The target is an AraC effector-binding domain-containing protein from Bacillota.

Target sequence: MEYRIENLDFDLKIIGKGKVVKTNRAFKTIPTLWSGSKKDGFMQQLIELSWEEPKCTLESLLGVCGKEAAIMDDEFTYFMGVRYDGEVPNDMETFFITHSTWAVFPGIGNAWKRLYTEWVPNSGYELADIPCIECYYPPKHKPRNELWVPIIPK

Starting nanobody, numbered sequentially along the chain: QVQLVESGGGLVQAGGSLRLSCAASGFTSGIRAMAWFRRAPGKEREFVAAISTSHGPTEYADSVKGRFTISRDHAKNTVSLQMNSLRPEDTAVYYCAAYFGPFWLLFFYPESGYWGQGTRVTVSA

Backbone model:
């Protein structure tokens, strides 16, 4: 399973909008959230903000997979956003991640399928208690998408 | 790292009942969810039921709701599926799965779990 390590020596600021989704329907809801954001102009707004502040790392559309509600495990928040350090539009929220270390996997679907059964047991790392980030790149980018998984050294 | 063994399958007449059991062994302390899937001959694997290890929330496929009950034995890392009012269309190999990731993951990527070898259930008309 191919991966790289990224150390973020800075605080990561992501701006966008969170949406509470049902766990058992998220596989259909999340694609609909992205396609809806294309239709209502939200995706274009995120892209233009990203262009105002080009970044060397995480310069893409981001899907942040929030923690499930501890009591019921039937919902979680999916946050759609971009990295942006400027003034936050009044219709957007901020998601903030402090200094952190990440295992980065090309191919989001393949990574999710193999993460817990193949990679985690054999990696020598523990998973940190912060959300995973799905990175969606433009069509010509290689790789087309990546999964960022937060880790702690053992 | 986790082994799953299903039991309790067999032949039963329509309207009857069966109770499936799945025992997990190995490195089980981090299991976040357990689930049942089934595969009928010539069909794709489909979700049947799942239970979270936190406070016991459950989910069911619409086709089995009200007829099947998933339950967990905390002490033994065992999950059971009580199947009542069985129909011929419930005929399938039933698979147990265990998941270490968040509960939503099993609905996106069923393959992200550990899987048993399956137990055959045949419901005769």
């Amino acid at each position: 399973m191919e991966y790289r390590i990224e150390n973020l020596d800075f605080d990561l600021k992501i701006i966008g909008k969170g949406k509470v989704v049902k766990t058992n329907r998220a596989f259909k809801t999340i694609p609909t959230l992205w396609s809806g954001s294309k239709k209502d102009g939200f995706m274009q707004q995120l892209i233009e903000l990203s262009w105002e502040e080009p970044k060397c790392t995480l310069e893409s559309l981001l899907g942040v997979c929030g923690k499930e509600a501890a009591i019921m495990d039937d919902e979680f928040t999916y946050f759609m956003g971009v990295r942006y350090d400027g003034e936050v539009p009044n219709d957007m929220e901020t998601f903030f991640i402090t200094h952190s270390t990440w295992a980065v996997f090309p191919g989001i679907g393949n990574a999710w399928k193999r993460l817990y059964t193949e990679w985690v047991p054999n990696s020598g790392y523990e998973l940190a208690d912060i959300p995973c980030i799905e990175c969606y790149y433009p069509p010509k980018h290689k790789p087309r998408n990546e999964l960022w998984v937060p880790i702690i050294p053992k | 790292q986790v082994q799953l063994v299903e039991s309790g399958g067999g032949l039963v007449q329509a309207g009857g009942s069966l109770r499936l059991s799945c025992a997990a062994s190995g490195f089980t302390s981090g299991i976040r969810a357990m689930a049942w899937f089934r595969r009928a001959p010539g069909k794709e694997r489909e979700f049947v039921a799942a239970i979270s290890t936190s406070h016991g929330p459950t989910e069911y496929a619409d086709s089995v709701k009200g007829r099947f009950t998933i339950s967990r034995d905390h002490a033994k890392n065992t999950v059971s599926l009580q199947m009542n009012s069985l129909r011929p269309e419930d005929t399938a190999v039933y698979y147990c799965a265990a998941y270490f990731g968040p509960f939503w993951l099993l609905f996106f990527y069923p393959e992200s779990g550990y899987w048993g070898q399956g137990t055959r259930v045949t419901v005769s008309a």

Every statement about binding here rests on a predicted score for the interface, and the structures too are computed rather than measured.

The first variant is S52→R in CDR2, where the serine hydrogen-bonds to D73 in a target loop. The result is a predicted gain, and R52 is carried forward. The arginine lies against D73, bonds to its backbone and also hydrogen-bonds to target T23, so its advantage is probably a polar group with enough reach to link two loops.

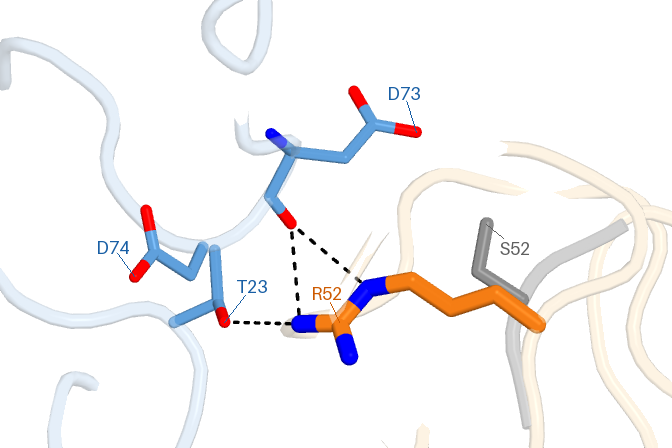
S52→R beside target T23, D73 and D74, with the old side chain in gray, the new one in orange and target residues in blue. Dashes in these pictures mark polar contacts in a single prediction; the discussion ignores those that don't recur across predictions.

In CDR3, L105→F replaces a leucine that rests on W112 and Y116 of a target helix. This variant is far inferior by the score, and leucine stays. The complex cannot be placed reliably, so I can only suggest that a rigid ring is too bulky beside those two aromatics.

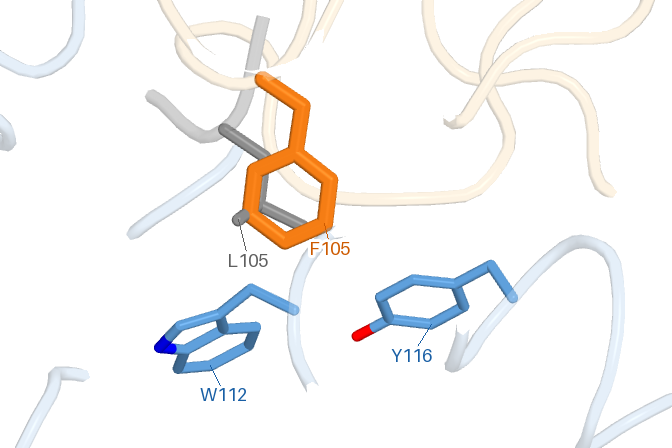
L105→F with target W112 and Y116.

G56→M adds a side chain to a CDR2 glycine that only grazes target M72. It gives a predicted loss and is dropped. The methionine does reach target D73 and D74, but covering carboxylates with a nonpolar group is a poor trade, and the loop may also miss glycine's flexibility.

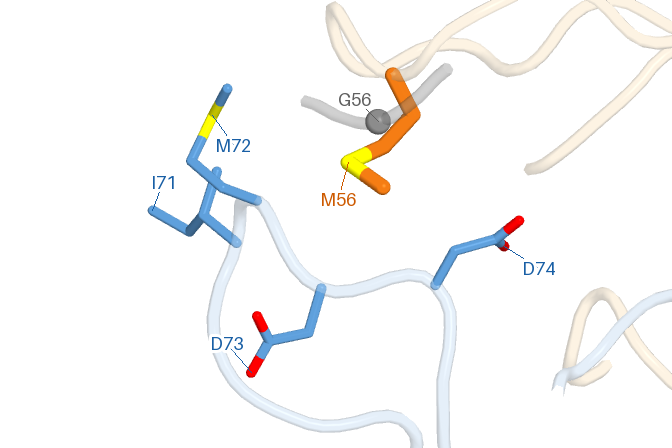
G56→M with target I71, M72, D73 and D74.

The CDR3 serine changed in S112→N sits against K113 on the target helix. The predicted loss is large, so serine is retained. No dependable model of the complex emerges, though one possibility is that the space beside the helix cannot take the larger amide.

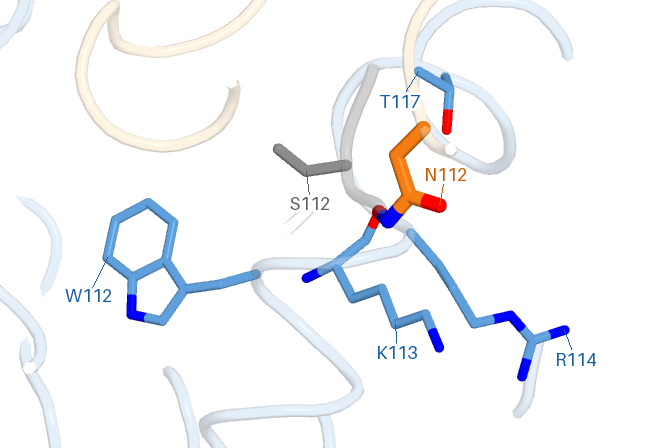
S112→N with target W112, K113, R114 and T117.

F108→M alters a CDR3 residue that covers a hydrophobic patch made of target A26, F27 and I30. The variant is superior by the score and becomes the best design so far. Methionine contacts F27 and I30, while the neighboring binder residue F107 loses a contact with F27. The contacts alone do not explain the gain, but a flexible nonpolar chain may settle onto the patch more easily than a ring.

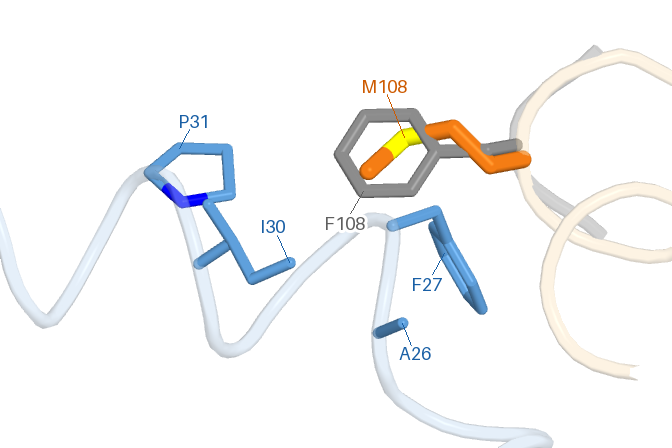
F108→M with target A26, F27, I30 and P31.

With R52 and M108 in place, F107→N changes the adjacent CDR3 ring, which leans on target loop residues T23 and N24. A large predicted loss follows, and the substitution is discarded. The binding mode becomes uncertain. Although these target residues are polar, they seem to need a broad surface to lie against, which asparagine cannot supply.

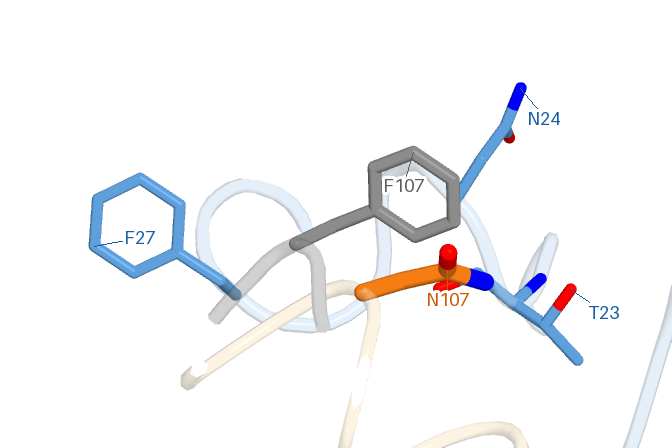
F107→N with target T23, N24 and F27.

E111→R reverses the charge of a CDR3 glutamate that lies along target K113 and forms a salt bridge with it. By the score it is far inferior to the best design so far, which keeps its glutamate. There is no trustworthy arrangement to inspect, but turning an attraction to the lysine into a repulsion is the likely cause.

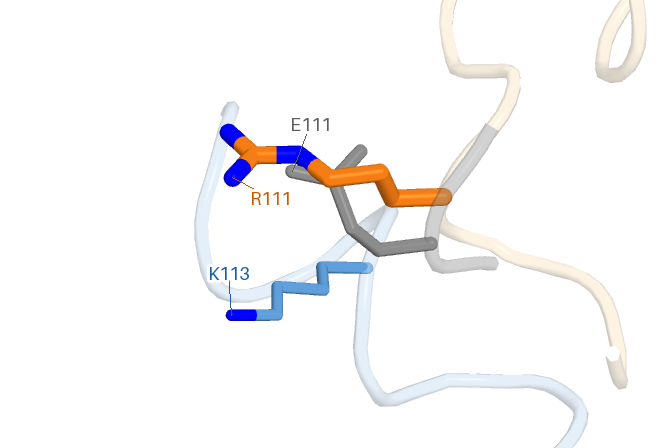
E111→R with target K113.

Earlier in CDR3, G101→I puts a branched side chain on a glycine that just brushes target Y116. This brings a large predicted loss, and glycine remains. The nanobody finds no convincing position on the target. Isoleucine may crowd the tyrosine or disfavor a backbone conformation that the loop needs.

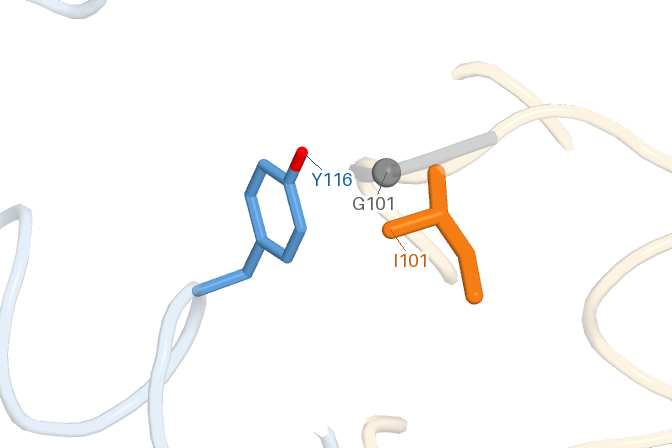
G101→I near target Y116, with the variant superimposed on the earlier design's pose.

In CDR1, R32→N replaces an arginine that forms a salt bridge with E68 in a target loop. The score puts the variant far below the best design so far, so arginine stays. The modelled complex is too uncertain to read, but a short, neutral asparagine would not be expected to replace that charge pair.

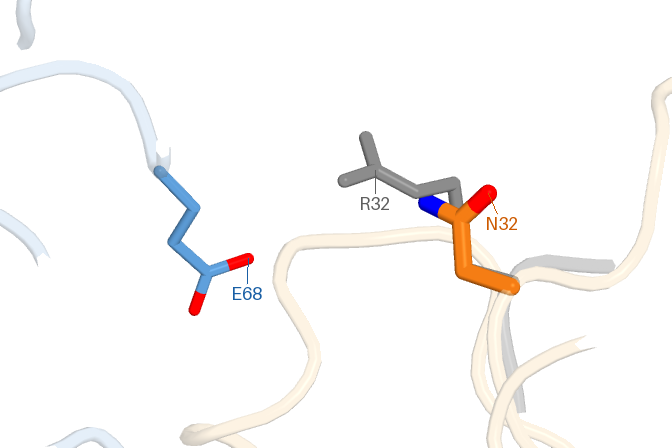
R32→N near target E68, with the variant superimposed on the earlier design's pose.

S54→H enlarges a CDR2 serine that now makes only glancing contact with target D73. It is inferior by the score and is set aside. Histidine forms no consistent contact with the target, so it apparently adds bulk without an interaction to pay for it.

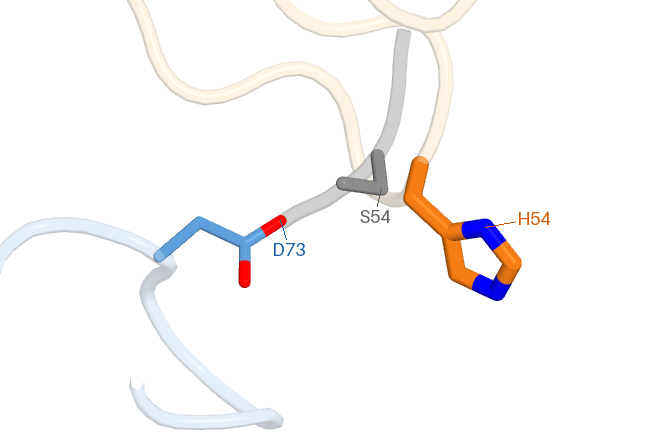
S54→H with target D73.

F107→Y adds a hydroxyl to the CDR3 ring that rests on target T23 and N24. Here there is a predicted gain, and Y107 joins R52 and M108. The tyrosine keeps the same partners, and the differences appear elsewhere: binder R52 bonds to the backbone of target I71, binder T53 and F103 close against I71, and binder W104 gives up its packing against target E68. The hydroxyl has no evident bond of its own, so it may help indirectly, by adjusting how the nanobody sits on the I71 loop.

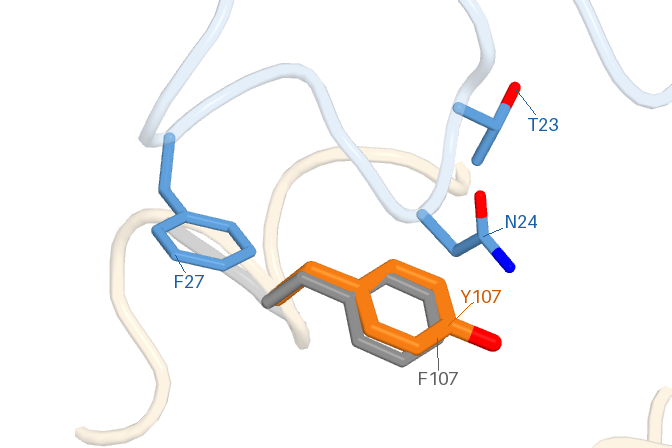
F107→Y with target T23, N24 and F27.

M108→R introduces a charge where the CDR3 methionine now touches target A26 and F27. The outcome is a large predicted loss, and methionine is kept. Arginine contacts target F27 and I30 and even forms a salt bridge with target E134, while binder F103 picks up target T23. However, binder R52, T53 and F103 lose their newly gained contacts with I71. The salt bridge probably cannot repay both that and the cost of placing a charge on a hydrophobic patch.

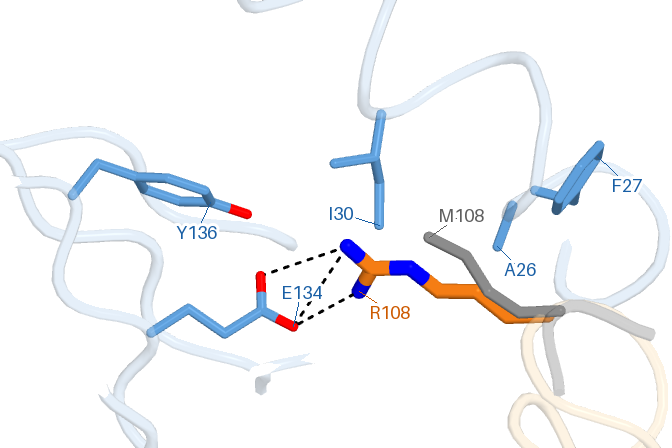
M108→R with target A26, F27, I30, E134 and Y136.

The CDR3 phenylalanine replaced in F103→L lies against target E68 and I71 and makes a backbone hydrogen bond to E68. Leucine proves far inferior by the score and is not adopted. It touches target T23 instead, binder R52 loses its bonds to the backbone of I71 and D73, and binder T53 leaves I71. The ring thus seems to brace the target loop that CDR2 grips.

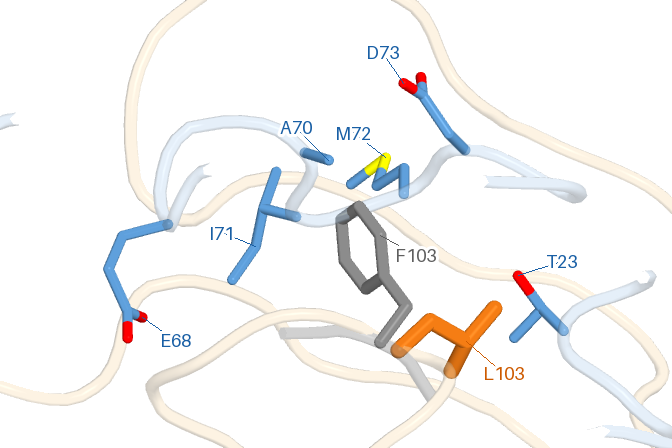
F103→L with target T23, E68, A70, I71, M72 and D73.

R52→L returns to the CDR2 arginine, which now rests on target I71 and hydrogen-bonds to the backbone of I71 and D73. The predicted loss is large, leaving arginine in place. Leucine makes no lasting contact and the nanobody shifts, with binder W104 meeting target A26 and binder F103 parting from I71. Taken with the serine comparison, this suggests that the position needs both length and hydrogen-bond donors.

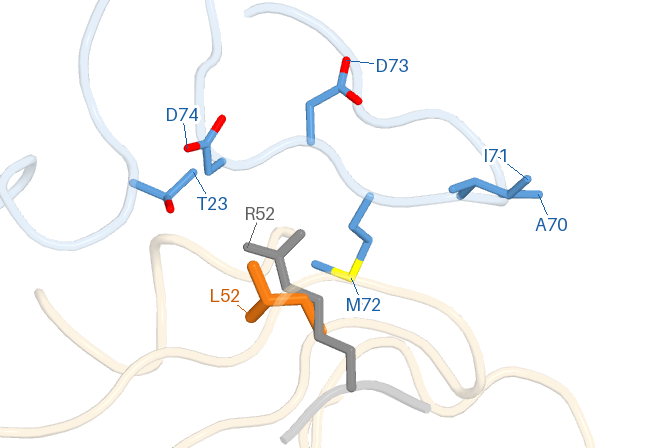
R52→L with target T23, A70, I71, M72, D73 and D74.

G113→A adds a methyl group to a CDR3 glycine at the edge of contact with target T117. The variant is far inferior by the score, and glycine is retained. Alanine is just as marginal against T117, yet binder R52 loses its bond to target I71, and binder T53 and F103 lose their packing there. Local contacts do not account for this, although a change in the CDR3 backbone could be passed across the interface.

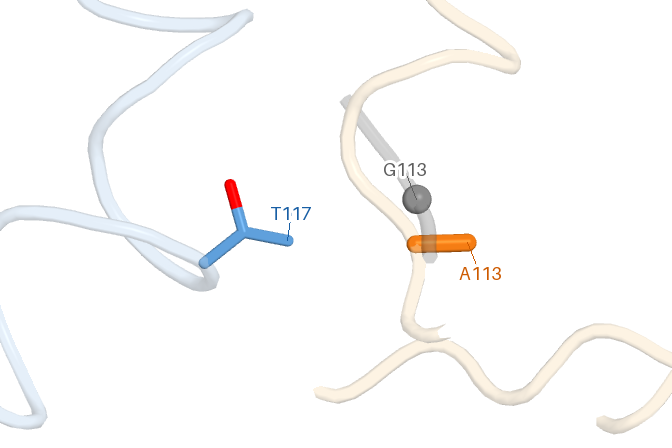
G113→A with target T117.

The best design overall combines S52→R, F107→Y and F108→M. It is far superior to the start by the score, and its interface is predicted with moderate confidence.

Its sequence: QVQLVESGGGLVQAGGSLRLSCAASGFTSGIRAMAWFRRAPGKEREFVAAIRTSHGPTEYADSVKGRFTISRDHAKNTVSLQMNSLRPEDTAVYYCAAYFGPFWLLYMYPESGYWGQGTRVTVSA

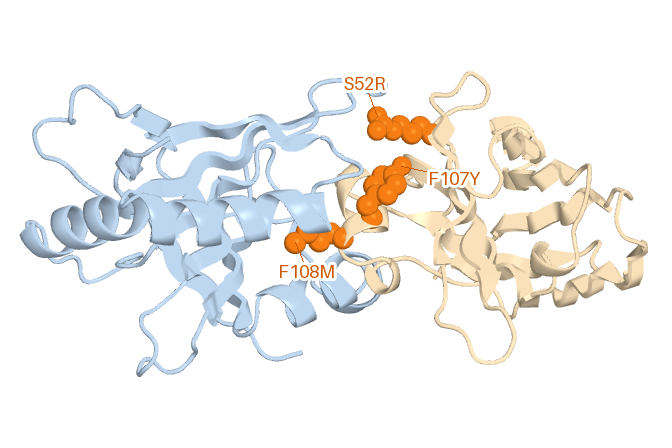
The whole final complex, with the target in pale blue, the nanobody in pale orange and the substituted side chains R52, Y107 and M108 as orange spheres.

The predictions favor a binder whose CDR3 lays aromatic and nonpolar side chains across the target's helices and neighboring loops. Binder W104 is central, touching target T23, C65, F76 and W112, though no variant tests it. Binder F100, P102, L105, Y109 and Y114 cover the target helix bearing W112, K113, Y116 and T117, with leucine preferred to phenylalanine at 105. Binder position 103 does better with a ring against target E68 and I71, position 107 with a ring, preferably tyrosine, against target T23 and N24, and position 108 with a flexible nonpolar chain on the patch around target F27.

Around that core, the predictions favor a long hydrogen-bond donor at binder position 52 to reach the backbone of target I71 and D73. They also favor keeping binder R32 and E111, whose charges complement target E68 and K113, even though neither salt bridge persists in the final model. The things to avoid are removing or reversing those charges, putting arginine on the hydrophobic patch, and enlarging the binder's small residues S54, G56, G101, S112 and G113. A new contact is not in itself a predicted gain, particularly when it comes with a looser hold on the target's I71 loop.